A protein surface that mixes positive charge, nonpolar patches and exposed backbone poses a problem of compromise: its partner must cover the oily groups while replacing the hydrogen bonds that polar groups give up on leaving water. The target here is such a surface on the bacterial type I-MYXAN CRISPR-associated protein Cas6/Cmx6, and the partner is an 84-residue minibinder. Every structure described, and every gain, loss or tie, is computed rather than measured.

Target sequence: MWQETEQKKSIADDSDMAELSFSVNCRELPYDHAYELSSEILNLVPQIKNDNRNSIQTLHGPMSGNGWVRPDSENIPLSKRAKLIMRINKNQIDNIKDIEGKEIMLFGNSLKIGVSKVKNFLIVKDLFCRFVISDNKISEDDFLEKIQMELRNFNVNIKKALCGRSMTINFGQKTVYTRSLMIADLSKEESLKLQEEGVGEKKLYGCGIFLPHKSIDAVNNFKED

Starting binder: MKVRALFLAVSPDDDDDDDEIEFISVDMDVKDPAELIEKLDKVFEKENLFPLEADIEPFGPGDPEFPELLKALFIFMRREFKNE

This is the structural model for those sequences.
Amino acid sequence: MWQETEQKKSIADDSDMAELSFSVNCRELPYDHAYELSSEILNLVPQIKNDNRNSIQTLHGPMSGNGWVRPDSENIPLSKRAKLIMRINKNQIDNIKDIEGKEIMLFGNSLKIGVSKVKNFLIVKDLFCRFVISDNKISEDDFLEKIQMELRNFNVNIKKALCGRSMTINFGQKTVYTRSLMIADLSKEESLKLQEEGVGEKKLYGCGIFLPHKSIDAVNNFKED
Amino acid sequence: MKVRALFLAVSPDDDDDDDEIEFISVDMDVKDPAELIEKLDKVFEKENLFPLEADIEPFGPGDPEFPELLKALFIFMRREFKNE
């Protein structure tokens, strides 16, 4: 006897956390802007620090140059659809919405914060994090083991993972080392918990934040029904 | 050459009130940068998605044209942003 075991996308409506998504008006920024962006946001709403699950994502845009060599001189363009996204305890959302309408300056570029929307988490089986904090000389295996130990604290077990490119990001006068990480085949409960908790340090600076992921195989056939 | 392009994309609802954001890995086999753009056009049309962020990772043998593929990806992204 067989059963269809399809996991469909769903929306978590019973979490005490949510995504707070602000429209933004900003033409371009350096690719590496997490520290400066988050520093300005934290100046506006320092109370975000009051819950250690809270996070602030980077603004998203295409990579400048290539992933292993970054030209110093080139900003990335931002879409008109760019969002400033935070994961916030629901009890703080009204206070944090006060940044609507404010303007900050980043690298000589204006960023205007627009209206916000509150969204529940999208529950999918696969999650990806661009920037997971890592030690600068850690092996891939030791990195994954460290992450699994942290995830076990909130009942997430890695069954499938893909560790990706190492990158450094600016953190004031320091650099931090990161690796990308995809974790696949998560249960609904694991997917929600990982999105709520994140992993590692600097979640307020765009690190350790897992987002929904899906794969599209376009190798052999574009005309699928 | 085998290529994985990674995008962060929005999947807007019909009523335009909520944009859902997700990462999308697109696995492709392309011979040159023009074919990369052509295949990405078809993928985003079929999926009804708009790309916000893009990167490319080879996951076959390294190819000396990888920098040209990355440039093509940025041309694709700038075109998409311009056509907003």

At the outset, the binder's second strand pairs with the target backbone from Pro212 onward, its third strand runs past target His60 and Met63, and its second helix lies against target Pro62. Each variant is compared with the parent sequence, the best design up to that point.

It seems from the prediction that Met28Trp and Leu52Glu, placed in the parent sequence, are unfavorable to binding. Glutamate replaces leucine's packing on target Arg81 with a salt bridge and a hydrogen bond to target Ser79, while tryptophan bonds to the backbone of target Ile216. The binder shifts, however, and its Asp27 loses backbone pairing with target Ile216 and Ala218, which may outweigh the new bonds.

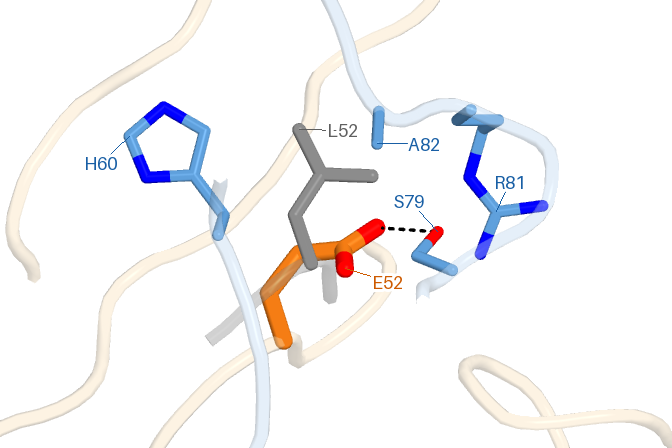
Leu52Glu, with the old side chain gray, the new one orange, and target His60, Ser79 and Arg81 blue. Only one of the repeated predictions is pictured each time, with dashes for its possible hydrogen bonds; the discussion ignores those that don't recur across predictions.

The computed outcome of Arg4Leu with Glu53Lys is a large loss of binding. Binder Arg4 only grazes the target, but Glu53 hydrogen-bonds to target His60 and pairs with target Arg130. Lysine would plausibly turn that attraction into repulsion, although the variant has no reliable modelled placement to confirm it.

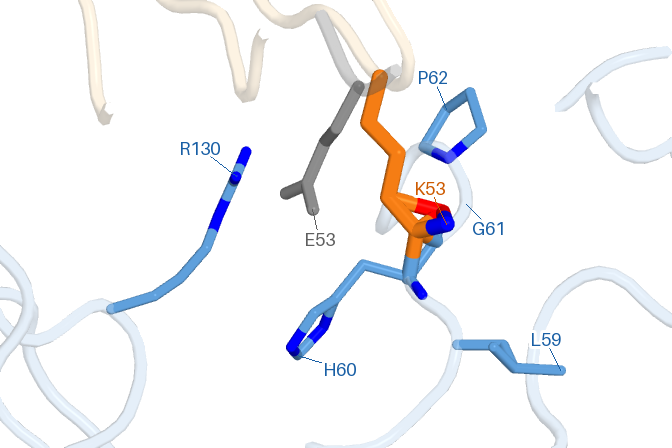
Glu53Lys beside target His60, Gly61 and Arg130.

Leu8Val, Ser25Arg, Glu53Ser and Glu84Ala, applied together, yield a looser predicted binder. Arginine finds target Asp126 but forfeits serine's hydrogen bond to target His213. Removing the two glutamates costs salt bridges to target Arg130 and Arg81, probably a poor exchange on so basic a surface.

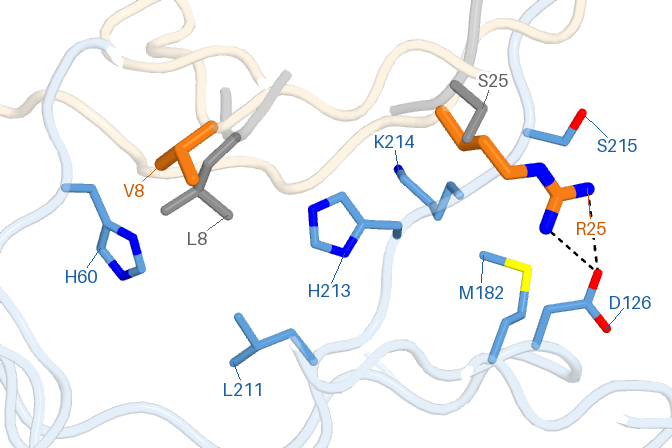
Ser25Arg and Leu8Val with target His60, Asp126, His213 and Ser215.

Under Glu20Arg and Ile56Leu, predicted affinity moves upward, and both changes enter the parent sequence. Where glutamate hardly reached the target, arginine bonds to the backbone of target Asn120 and rests on target Leu122, using both its polar tip and its hydrocarbon stem. The new leucine merely brushes target Arg165, though the two contributions cannot be separated.

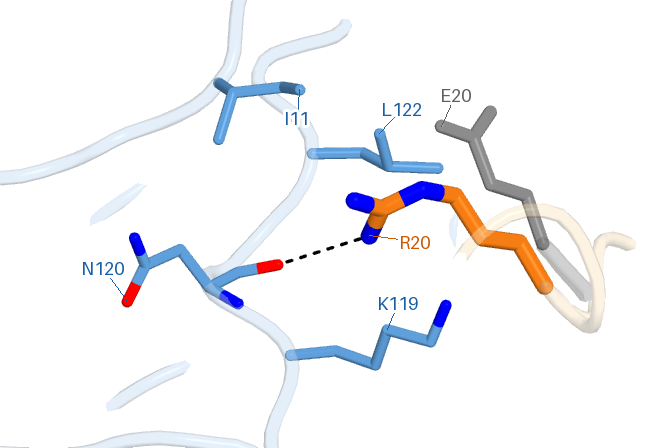
Glu20Arg near target Lys119, Asn120 and Leu122.

The variant with Phe23Tyr and Asp27Asn is expected to gain affinity, and it becomes the parent sequence. Tyrosine preserves the ring's contacts with target Phe128, Leu211 and His213. Asparagine adds hydrogen bonds to target Ser215 and Asp217. A neutral amide that can donate hydrogen bonds may suit that acidic neighbor better than a carboxylate does.

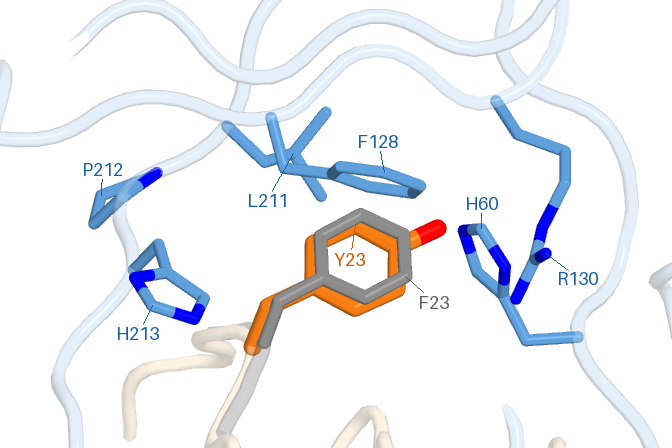
Phe23Tyr among target Phe128, Leu211 and His213.

When Ser25Thr and Phe81Asp are introduced, modelled binding is essentially unchanged, and neither is kept. Threonine retains the hydrogen bond to target His213. Aspartate abandons the ring's seat on target Pro62, Pro77, Leu78 and Ser79, but bonds to the backbone of target Lys80, perhaps in compensation.

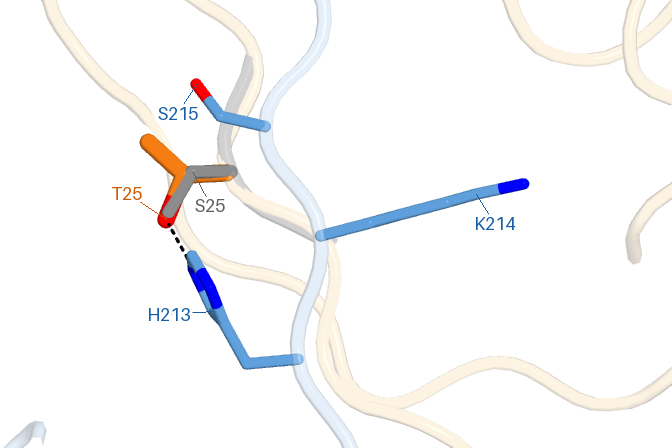
Ser25Thr alongside target His213, Lys214 and Ser215.

Asp14Arg, Phe50Val, Arg78Met and Glu84Asn seem favorable to predicted binding, and all are carried forward. Arginine reaches the backbone of target Lys80 despite the like charge of target Lys83 nearby, valine stays against target Arg81, and methionine finds a nonpolar partner in target Pro62. Asparagine trades glutamate's polar network for a backbone bond to target Arg81. Binder Ala54 and Asp55 also gain hydrogen bonds to target Ser64 and Gly65, so part of the benefit may be a better-seated third strand.

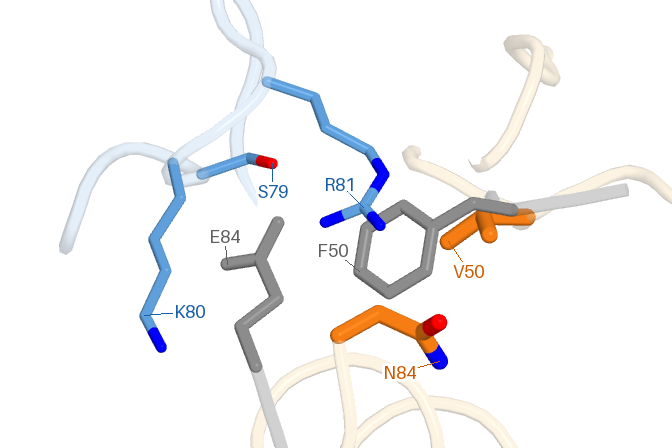
Glu84Asn and Phe50Val with target Ser79, Lys80 and Arg81.

The outcome of Asp55Glu with Phe81Asp is a predicted loss of binding. The longer acid at binder position 55 loses hydrogen bonds to target Ser64 and Gly65 and the salt bridge to target Arg130. Binder Asp81 again gives up the ring's packing, this time without a bond to target Lys80 in return.

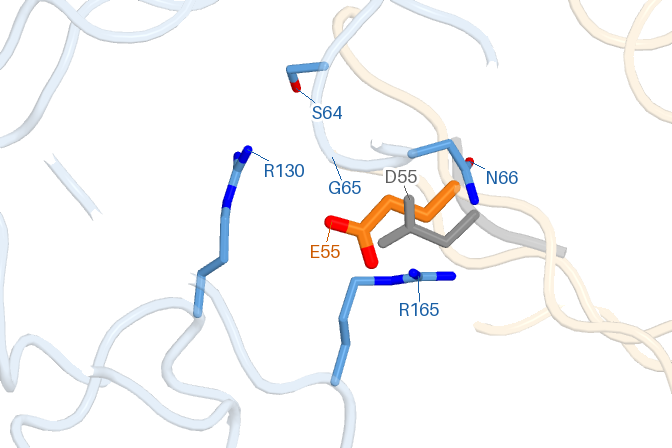
Asp55Glu near target Ser64, Gly65, Arg130 and Arg165.

Ile24Tyr and Phe59Gln yield a looser binder in the model. Tyrosine keeps isoleucine's partners, target Lys214 and Ile216, although binder Asn27 loses its strand pairing. Glutamine leaves the largely nonpolar patch that phenylalanine covers, formed by target Phe128, Leu162, Cys163, Gly164 and Met182. Either loss could matter.

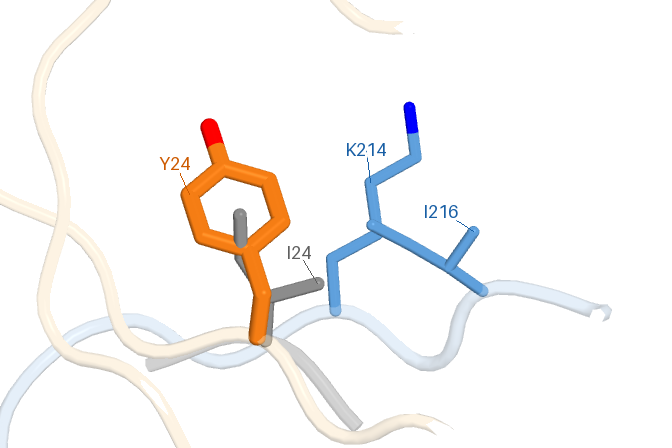
Ile24Tyr beside target Lys214 and Ile216.

Under Asp55Glu and Leu70Val, computed affinity does not appreciably move, and the parent sequence stands. Valine, like leucine, touches target Asn66. Glutamate again lacks aspartate's hydrogen bonds, but here it forms salt bridges with both target Arg130 and Arg165, which may explain why it is tolerated in this pairing.

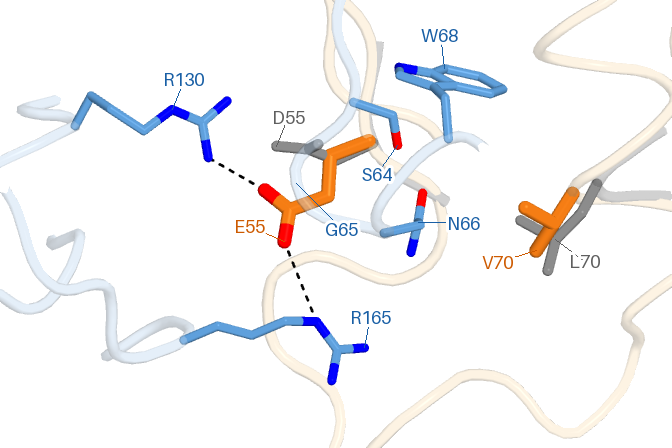
Asp55Glu and Leu70Val with target Gly65, Asn66, Arg130 and Arg165.

The variant with Glu22Leu and Phe81Val is predicted to lose affinity. Leucine lies on target Pro212 much as glutamate does. Valine still meets target Pro62 and Pro77 but no longer spans to Leu78 and Ser79. That smaller footprint, along with lost third-strand contacts to target His60 and Ser64, may account for the decline.

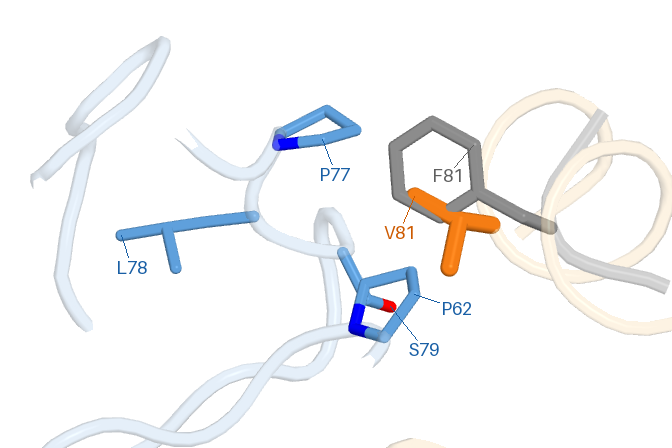
Phe81Val with target Pro62, Pro77, Leu78 and Ser79.

When Arg20Met, Glu38Asp, Leu52Gln and Phe59Asn are introduced, predicted binding is weakened. Methionine cannot supply arginine's hydrogen bond to target Asn120, and glutamine leaves target His60 to bond with Ser79. Binder position 38 makes no lasting contact either way. Asparagine vacates the patch around target Phe128, so a polar replacement for binder Phe59 once more accompanies a loss.

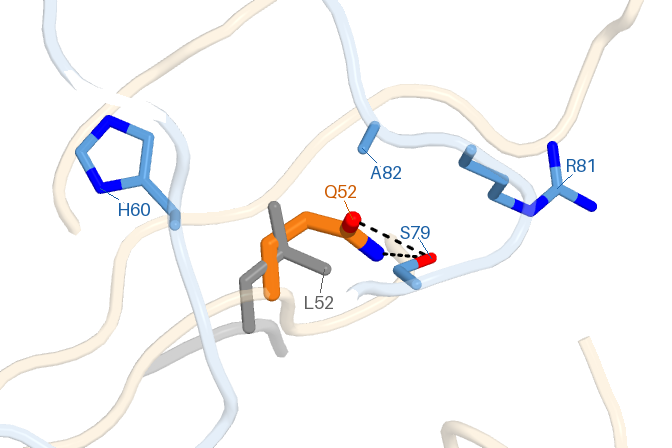
Leu52Gln near target His60, Ser79 and Arg81.

It seems from the calculation that Ser25Val and Asn84Ser are strongly unfavorable to binding. Valine maintains strand pairing but has no hydroxyl for target His213, and the terminal serine loses the backbone bond to target Arg81. Since similarly shaped threonine is tolerated at binder position 25, the hydroxyl is a reasonable suspect, though these modest differences do not fully explain so large a drop.

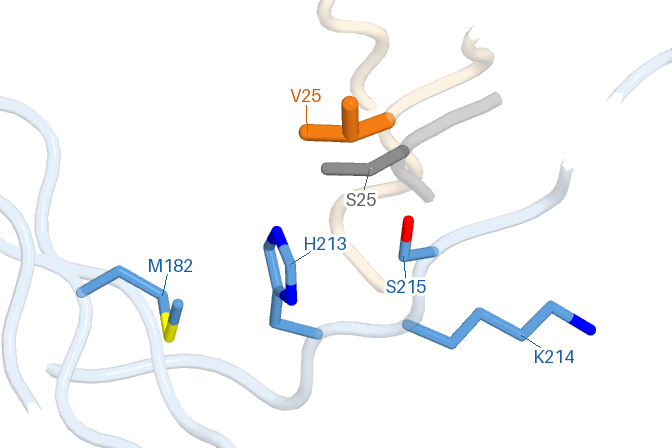
Ser25Val alongside target His213, Lys214 and Ser215.

The modelled outcome of Leu6Ile with Glu47Ser is a large loss of binding. Isoleucine still contacts target Phe128, whereas the short, neutral serine loses glutamate's salt bridge to target Lys214 and its packing on Ile216. Binder Ala54 also loses its bonds to target Met63 and Ser64, suggesting a disturbance that spreads beyond the changed positions.

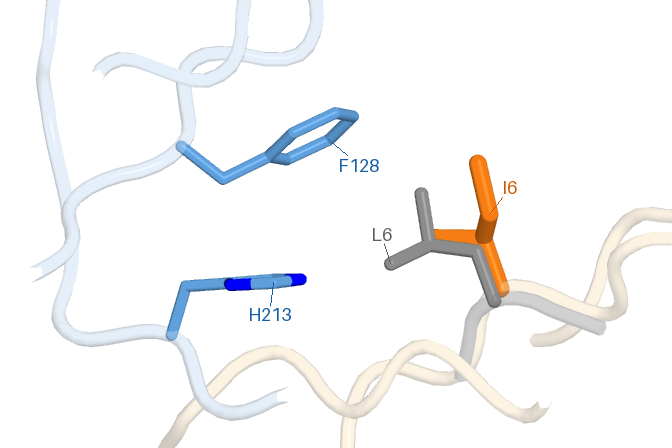
Leu6Ile beside target Phe128 and His213.

Val10Glu, Asp19Ile, Leu70Ala and Phe74Gln yield a binder predicted to be about equivalent to the parent sequence, which is retained. Glutamate gains a salt bridge to target Arg81 as isoleucine loses one to target Lys83, a role that binder Asp18 takes over. Alanine withdraws from target Asn66, and glutamine exchanges packing on target Trp68 for a hydrogen bond to Ser64. The gains and losses appear to cancel.

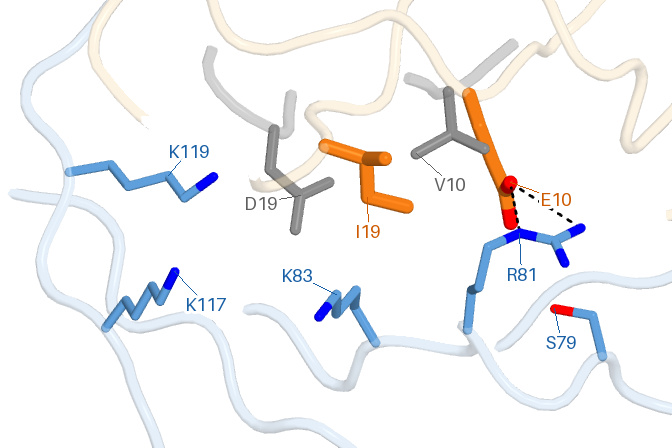
Asp19Ile and Val10Glu with target Arg81, Lys83 and Lys119.

Under Lys39Arg and Asp55Ile, predicted affinity moves sharply downward. Either basic residue only skims target Ala218. Isoleucine leans on target Arg130 but can neither balance its charge nor hydrogen-bond to target Ser64 and Gly65, and neighboring binder Ala54 loses its backbone bonds. A hydrocarbon probably leaves this polar site unsatisfied.

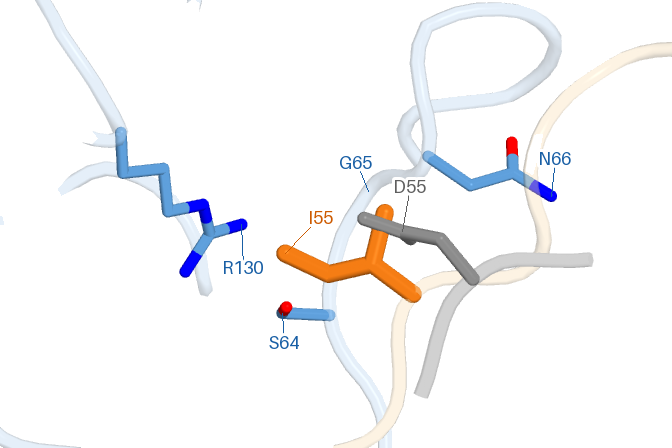
Asp55Ile near target Ser64, Gly65 and Arg130.

The best design overall carries Asp14Arg, Glu20Arg, Phe23Tyr, Asp27Asn, Phe50Val, Ile56Leu, Arg78Met and Glu84Asn. It is predicted to be far better than the starting binder, and its interface is modelled with confidence.

Final binder: MKVRALFLAVSPDRDDDDDRIEYISVNMDVKDPAELIEKLDKVFEKENLVPLEADLEPFGPGDPEFPELLKALFIFMMREFKNN

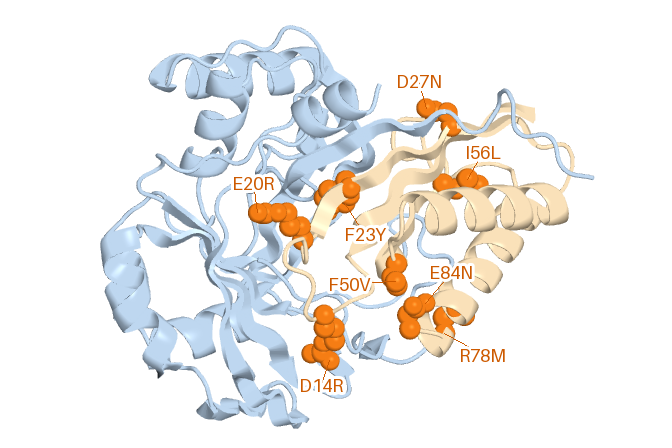
The final complex, with the target pale blue, the binder pale orange, and side chains that differ from the start as orange spheres.

The predictions favor a binder that preserves backbone hydrogen bonding in two places: binder positions 23, 25 and 27 along target Pro212 to Ala218, and binder Ala54 against target Met63 and Ser64. On the binder's second strand they favor an aromatic ring at 23, a small hydroxyl at 25 and an amide at 27, with arginine at 20 in the preceding loop. Acids at binder positions 47, 53 and 55 answer target Lys214 and Arg130. Binder Phe59 covers the patch around target Phe128, while binder Met78 and Phe81 cover target Pro62, although the ring at 81 is dispensable in one context.

Because the changes come in groups, these assignments are inferences. The predictions argue against removing or reversing those three acids, placing a polar side chain at 59, losing the hydroxyl at 25, and gaining a side-chain contact at the expense of backbone pairing.